A histidine in a loop of the target, a fimbrial protein from Enterobacterales, lies where both chains of this antibody Fv meet it.

Target sequence: MSTNYVIQPLETVTVWDDAEPIIPTVSKSVIVTNNGETKLEVVNYWAPPSHVFYPDTTYWVEPNDTIIVQAPERSFYYYRVNVTNSDDTKVGAAIVEILD

Starting design: VH: QVQLVQSGAEVKKPGASVKVSCKGSGYTFTTYYMHWVRQAPGQRLEWIGEINPKRGKAKYNQKFKGRVTLTVDISASTAYMELSSLRSEDTAVYYCARGNTLEVGVLAIWGQGTLVTVSS VL: DVVMTQSPLSLPVTPGEPASISCRSSQSLEDEFGGLDLNWYLQKPGQSPQLLIYGASNRASGVPDRFSGSGSGTDFTLKISRVEAEDVGVYYCMQYFNGLGTFGQGTKVEIK

The predicted pose of the binder on its target:
Amino acid sequence: MSTNYVIQPLETVTVWDDAEPIIPTVSKSVIVTNNGETKLEVVNYWAPPSHVFYPDTTYWVEPNDTIIVQAPERSFYYYRVNVTNSDDTKVGAAIVEILD
Amino acid sequence: QVQLVQSGAEVKKPGASVKVSCKGSGYTFTTYYMHWVRQAPGQRLEWIGEINPKRGKAKYNQKFKGRVTLTVDISASTAYMELSSLRSEDTAVYYCARGNTLEVGVLAIWGQGTLVTVSS
Amino acid sequence: DVVMTQSPLSLPVTPGEPASISCRSSQSLEDEFGGLDLNWYLQKPGQSPQLLIYGASNRASGVPDRFSGSGSGTDFTLKISRVEAEDVGVYYCMQYFNGLGTFGQGTKVEIK
């Protein structure tokens, strides 16, 4: 099942978040397809109990490209995948699918 | 423009319930945690709880556990706080506040506040 | 619960002078990676609170550079290098450990 996002200029959206405050878990992988005209930045983040998020990996996704944001092979209390439209004038778009 | 607009002032009797709404506009509602904070007259700010609107999962200050329920209506971009078994001590201004994408507990945008008065 | 203690509770100031507000937590707000979960808010008279500082030292968008935050562990400070009349109000520190937020008592800053 996939979700369509319309992403305004310079806007960041969270397309996946996972919260396990008692027992940290391994999160899920995320497929991001750039079906718009702008370049997208995709970053996955993790946080310890402080809820302070730290970046793991940055991906740049050109129009018509698809990437897989692999879940790290570590357990986290908090995990997020964010997509940012890097264009300051044009509207961006993404199709996102959560694996497993 | 990013805005949080809350429902109007309420006057309630002890033992009743109140449900305050908070409508978000100008942003993607499901990206940001929504927090609720209250302030009794002359008192400090008091954190009530938070809700992750994408997952519908809430956490509460233990002081209010059992009396407060946080919900969202994603299609209406609206968060709700319901407080039951009201007491005179619950008289306060109730605020909704939105977090940031990564600093989810940072209260970056605040609603205008809703005065709830509990009197017999 | 994490207890947040501010001092002073009342701070009369003369415009143009510096001001300093202390916030102490009952437990460390520093995670194992050096991240700090301490925020500062200002509530001007008759207004909703507004964010000033997050992560102990980062100014929020639109906040003048006369505001600065510092500290680590359990001890944190907000400084105003030159107080202006528009800076009056109540200043709050807040922590947010694992989704459980707590505010300090507030420090009322007012013009002498």

All structures and effects here are computed predictions, with no experimental confirmation. Binder residues are marked HC (heavy chain) or LC (light chain) and numbered sequentially along each chain; unmarked residues belong to the target.

The histidine, His51, is part of the loop from Pro48 to Phe53. In the starting design, the LC covers this loop and nearby Trp46 and Tyr54, while CDR-H3 reaches His51, Phe53, Tyr45 and Arg80. CDR-H1 and CDR-H2 follow the strand from Glu11 to Asp17. Each mutant is built on and compared with the working design, the best so far.

## Mutant 1: HC L102M

The model suggests that HC L102M, in CDR-H3, leaves affinity lower than before. HC Leu102 rests against the rings of Tyr45 and Phe53, whereas the methionine cannot be placed reliably. A branched side chain may fit this aromatic surface better than a flexible one. Leucine stays.

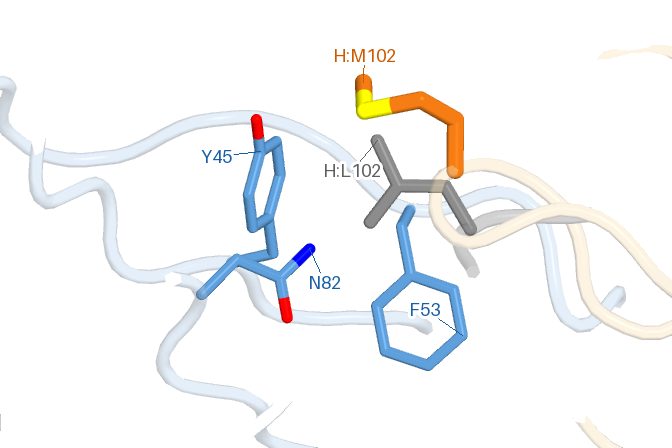
HC L102M beside Tyr45, Phe53 and Asn82, with the old side chain gray, the new one orange and target residues blue. Only one of the repeated predictions is pictured each time, with dashes for its possible hydrogen bonds; the text counts only contacts that most of the models share.

## Mutant 2: LC F97Y

With LC F97Y, in CDR-L3, affinity will probably stay put. Either ring lies against Pro49 and Ser50, and the added hydroxyl finds no evident partner. The working design keeps phenylalanine.

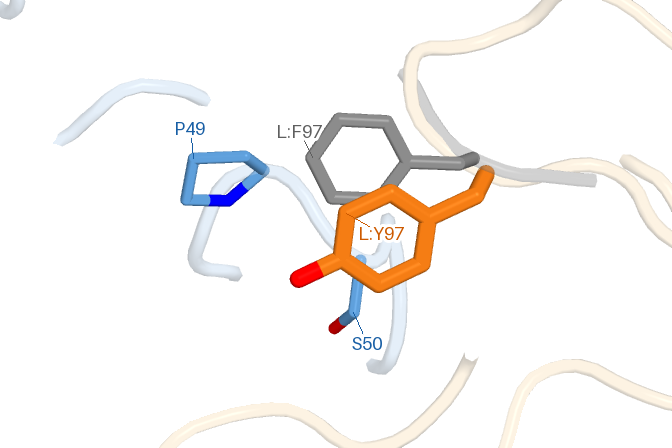
LC F97Y beside Pro49 and Ser50.

## Mutant 3: HC V104P

In the prediction, HC V104P in CDR-H3 renders the binder less sticky toward the target. HC Val104 leans on His51, but the proline's position is uncertain. Proline restricts the backbone and lacks an amide hydrogen, either of which could disturb the CDR. It is not kept.

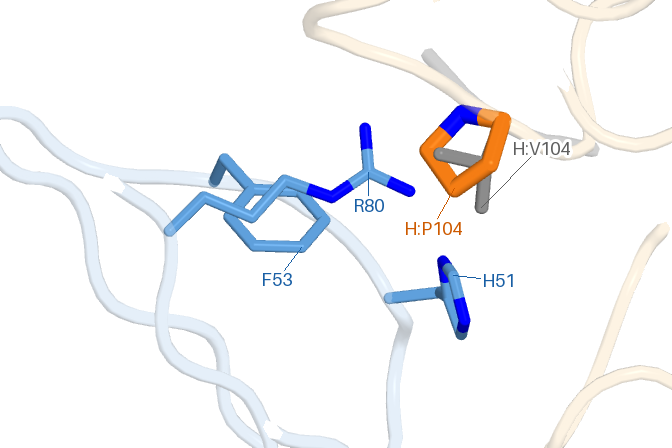
HC V104P with His51, Phe53 and Arg80.

## Mutant 4: HC T101L

The HC T101L mutant, altered in CDR-H3, is predicted to perform far better than the working design. Leucine preserves the backbone hydrogen bond to Arg80 and adds packing against Thr12, suggesting that a longer, nonpolar side chain covers surface that threonine cannot reach.

Elsewhere, HC Thr28 settles against Glu11, and hydrogen bonds form from HC Thr31 to the Thr12 backbone and from HC Tyr33 to His51. The LC Gly35 backbone loses its bond to Tyr54. HC T101L is carried forward.

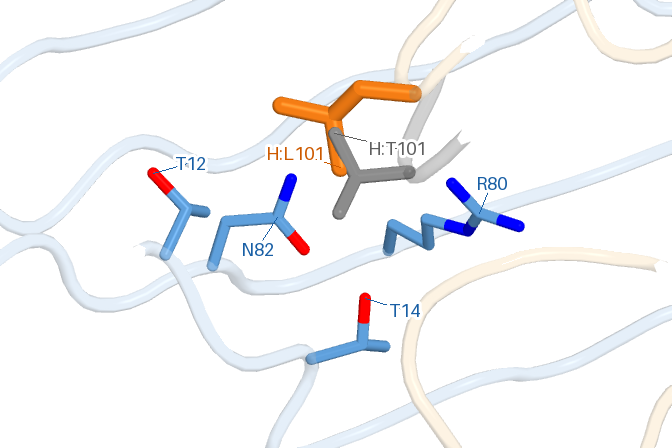
HC T101L with Thr12, Thr14, Arg80 and Asn82.

## Mutant 5: HC L101A and HC L102A

Carrying HC L101A and HC L102A, the modelled complex appears far less stable than the working design. The leucines cover Thr12, Tyr45 and Phe53, and neither alanine can be located with confidence. Lost nonpolar bulk is a likely cause, although each position's share is unknown. Both leucines remain.

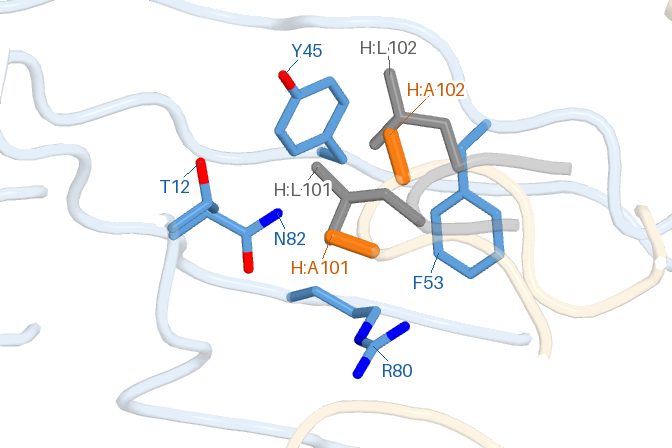
HC L101A and HC L102A with Thr12, Tyr45, Phe53, Arg80 and Asn82.

## Mutant 6: LC Y96H

The model suggests that LC Y96H, in CDR-L3, leaves affinity about where it was. LC Tyr96 presses against His51, while histidine only grazes Ser50 and His51. The bond from LC Asp31 to Ser50 and the packing of HC Thr28 against Glu11 also go, apparently at little cost. Tyrosine is retained.

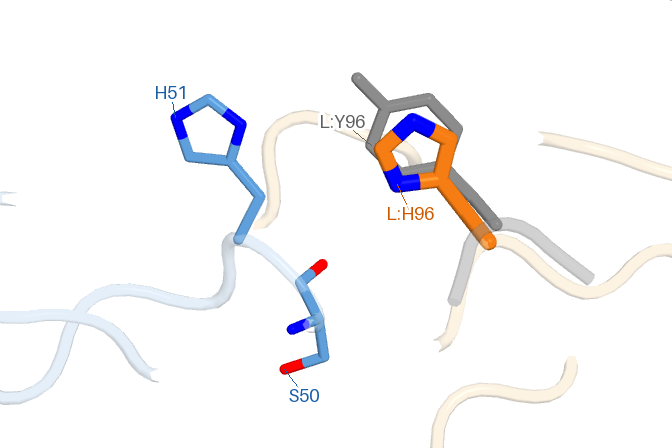
LC Y96H beside Ser50 and His51.

## Mutant 7: HC R55K and HC L102M

With HC R55K in CDR-H2 and HC L102M, affinity will probably decrease. Lysine reproduces the arginine's packing against Asp17 and its bond to that residue's backbone. Methionine keeps Tyr45 and a backbone bond to Phe53 but no longer packs against Phe53, and HC Tyr33 loses its bond to His51. Methionine is the likelier cause, since it also fares worse alone. Neither substitution is kept.

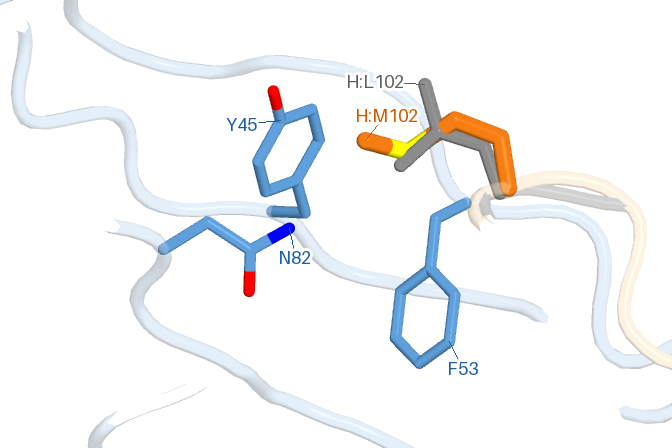
HC L102M with Tyr45, Phe53 and Asn82.

## Mutant 8: HC Y27R and HC K54H

As modelled, HC Y27R in CDR-H1 and HC K54H in CDR-H2 make the binder less sticky. HC position 27 only skims the target with either residue. Histidine gives up the lysine's hydrogen bond to Tyr5, bonds to the Val15 backbone, and extends packing from Thr14 and Val15 to Trp16 and Asp17. HC Lys57 gains a salt bridge to Glu20.

However, HC Thr28, HC Thr31 and HC Tyr33 lose hydrogen bonds to Glu11, Thr12 and His51, respectively. These losses may outweigh the gains, but cannot be assigned to either substitution. The pair is dropped.

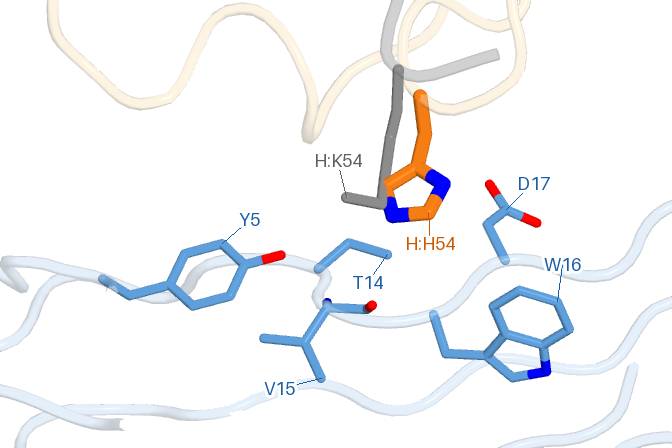
HC K54H with Tyr5 and the strand from Thr14 to Asp17.

## Mutant 9: HC L102Y and LC D31N

The mutant combining HC L102Y with LC D31N, in CDR-L1, is predicted to perform worse than the working design. Tyrosine keeps the leucine's contacts and adds a hydrogen bond to Tyr45, while LC Tyr96 gains one to His51. Asparagine, however, loses the aspartate's bonds to Ser50 and Tyr54 and its packing against the loop. Some CDR-H1 contacts with Glu11 and Thr12 also go.

A carboxylate may suit the Ser50 and Tyr54 hydroxyls better than an amide, though the bulkier HC Tyr102 could also be responsible. Neither is adopted.

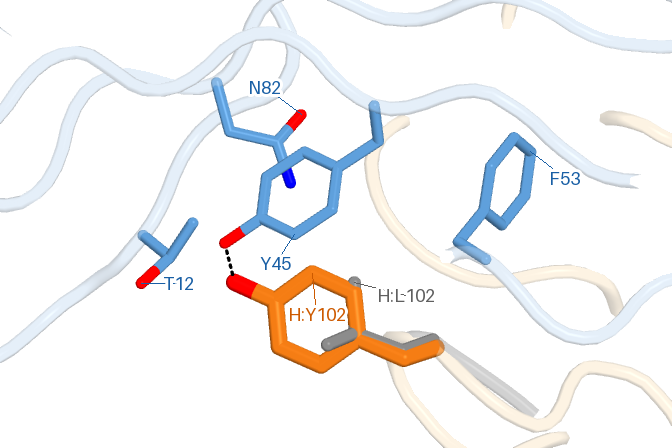
HC L102Y with Thr12, Tyr45, Phe53 and Asn82.

## Mutant 10: HC K54M

Carrying HC K54M, the predicted complex appears more stable than the working design. Methionine forgoes the bond to Tyr5 and lies along Thr14, Val15, Trp16 and Asp17. HC Thr31 gains packing against Thr14, while other binder residues give up some contact with Glu11, Thr12 and Asp17.

An uncharged chain is plausibly easier to bury against this strand than lysine. Histidine covers the same stretch in mutant 8, so coverage alone guarantees no gain. HC K54M joins the working design.

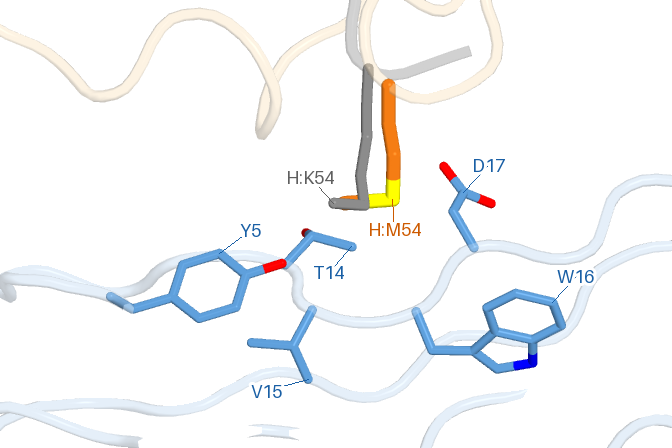
HC K54M with Tyr5, Thr14, Val15, Trp16 and Asp17.

## Mutant 11: HC L102V and LC Y96F

The model suggests that HC L102V with LC Y96F leaves affinity lower than before. Phenylalanine still meets His51, but valine holds only Tyr45, losing both packing and the backbone bond with Phe53. Among other shifts, the bond to Arg80 passes from HC Leu101 to HC Thr31. Valine's shorter reach is a plausible cause, though it is not tested alone. The working design is unchanged.

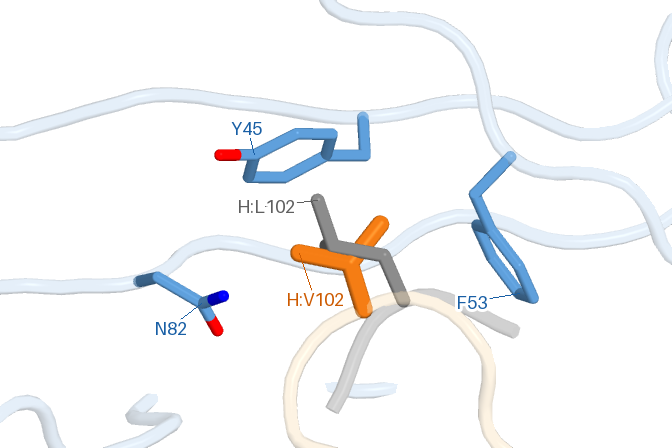
HC L102V with Tyr45, Phe53 and Asn82.

## Mutant 12: HC R55N and HC L101M

With HC R55N and HC L101M, affinity will probably fall. The short asparagine only brushes Asp17, losing the arginine's bond to its backbone. Methionine keeps the leucine's contacts with Thr12 and Arg80. This points toward HC position 55, although a poorer fit of methionine cannot be excluded. Both are set aside.

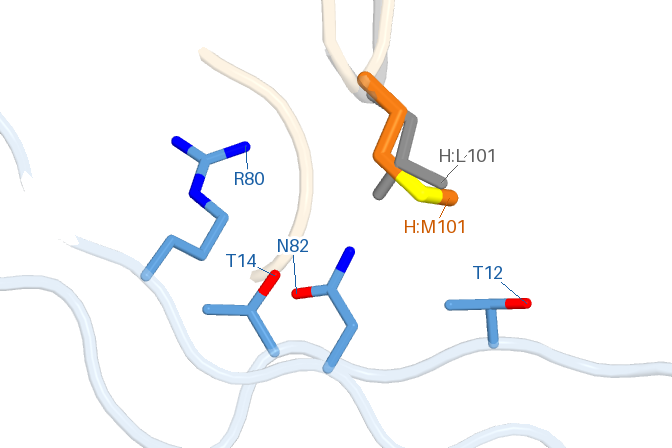
HC L101M with Thr12, Thr14, Arg80 and Asn82.

## Mutant 13: LC F33W and LC N98Q

In the prediction, LC F33W in CDR-L1 and LC N98Q in CDR-L3 leave the binder about as sticky as before. Tryptophan meets Trp46, Pro48 and Tyr54 as phenylalanine does, while glutamine loses the backbone-to-backbone bond with Pro49. The substitutions may each be neutral or may offset one another. Neither is carried forward.

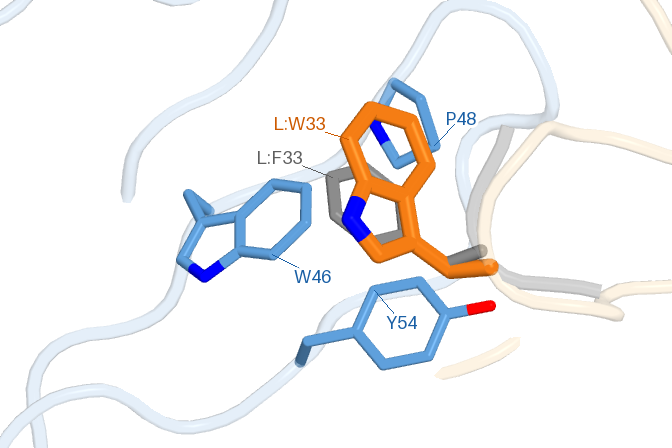
LC F33W beside Trp46, Pro48 and Tyr54.

## Mutant 14: HC T31S

The HC T31S mutant, altered in CDR-H1, is computed to perform on par with the working design. Serine retains contact with Val13 and the hydrogen bond to the Thr14 backbone, losing only packing against Thr14. The threonine's methyl group seems to add little, but with no gain from serine, threonine stays.

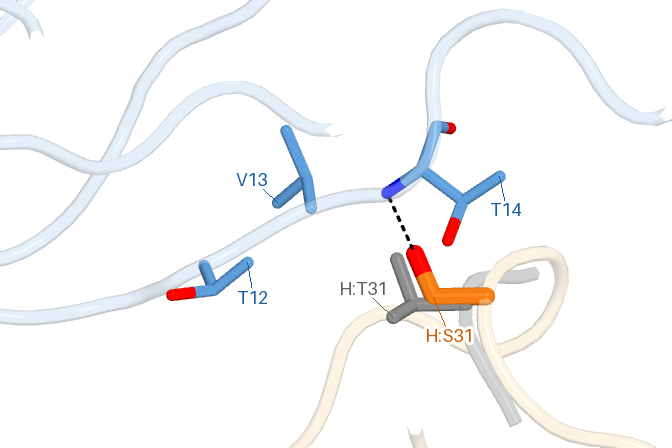
HC T31S beside Thr12, Val13 and Thr14.

## Mutant 15: HC V104Q and LC D37S

Carrying HC V104Q and, in CDR-L1, LC D37S, the modelled complex appears more stable than the working design. Glutamine still lies against His51 and now reaches Arg80, giving up the valine's Phe53 contact and backbone bond to His51. LC Asp37 hardly meets Ser50, whereas serine nestles against it and bonds to its backbone.

HC Glu103 gains a bond to the Phe53 backbone, LC Gly35 regains its bond to Tyr54, and HC Thr31 replaces HC Leu101 in bonding to Arg80. HC Tyr33 loses packing against His51, and HC Lys59 loses a bond to Tyr78. A small neutral serine may let the target loop sit closer, and glutamine adds reach, but their contributions cannot be separated. Both are kept.

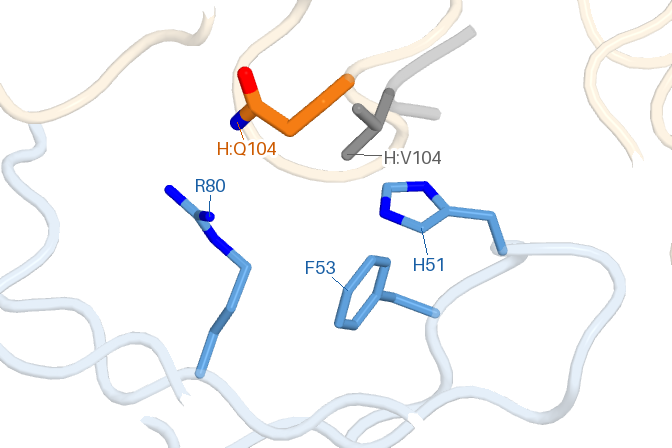
HC V104Q with His51, Phe53 and Arg80.

## The resulting design

Mutant 15 is the best of the series, combining HC K54M, HC T101L, HC V104Q and LC D37S. It ranks far above the starting design, and its interface is predicted with confidence.

Final sequence: VH: QVQLVQSGAEVKKPGASVKVSCKGSGYTFTTYYMHWVRQAPGQRLEWIGEINPMRGKAKYNQKFKGRVTLTVDISASTAYMELSSLRSEDTAVYYCARGNLLEQGVLAIWGQGTLVTVSS VL: DVVMTQSPLSLPVTPGEPASISCRSSQSLEDEFGGLSLNWYLQKPGQSPQLLIYGASNRASGVPDRFSGSGSGTDFTLKISRVEAEDVGVYYCMQYFNGLGTFGQGTKVEIK

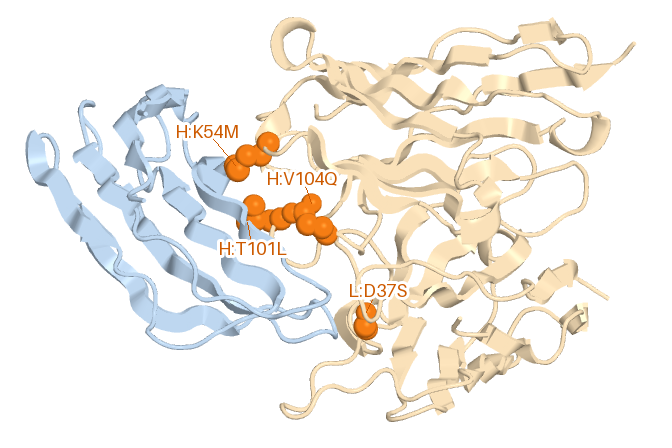
The whole final complex, with the target pale blue, the binder pale orange and side chains that differ from the start as orange spheres.

## What this target wants

The predictions favor a pair of leucines in CDR-H3, with HC Leu101 over Thr12 and HC Leu102 against Tyr45 and Phe53. Along the strand, they favor nonpolar methionine at HC position 54 and a long hydrogen-bond donor such as HC Arg55 near the Asp17 backbone. Either threonine or serine serves at HC position 31.

Around the His51 loop, the favored arrangement pairs HC Gln104 with small, neutral LC Ser37, keeps LC Asp31 by Ser50 and Tyr54, and sets an aromatic ring at LC position 33 against Trp46. LC positions 96 and 97 tolerate the single ring exchanges tried, without predicted gain.

The predictions argue against proline at HC position 104, methionine at HC position 102, and especially trimming both leucines to alanine. Valine or tyrosine at HC position 102, and asparagine at HC position 55 or LC position 31, also deserve caution, although that evidence comes only from paired substitutions.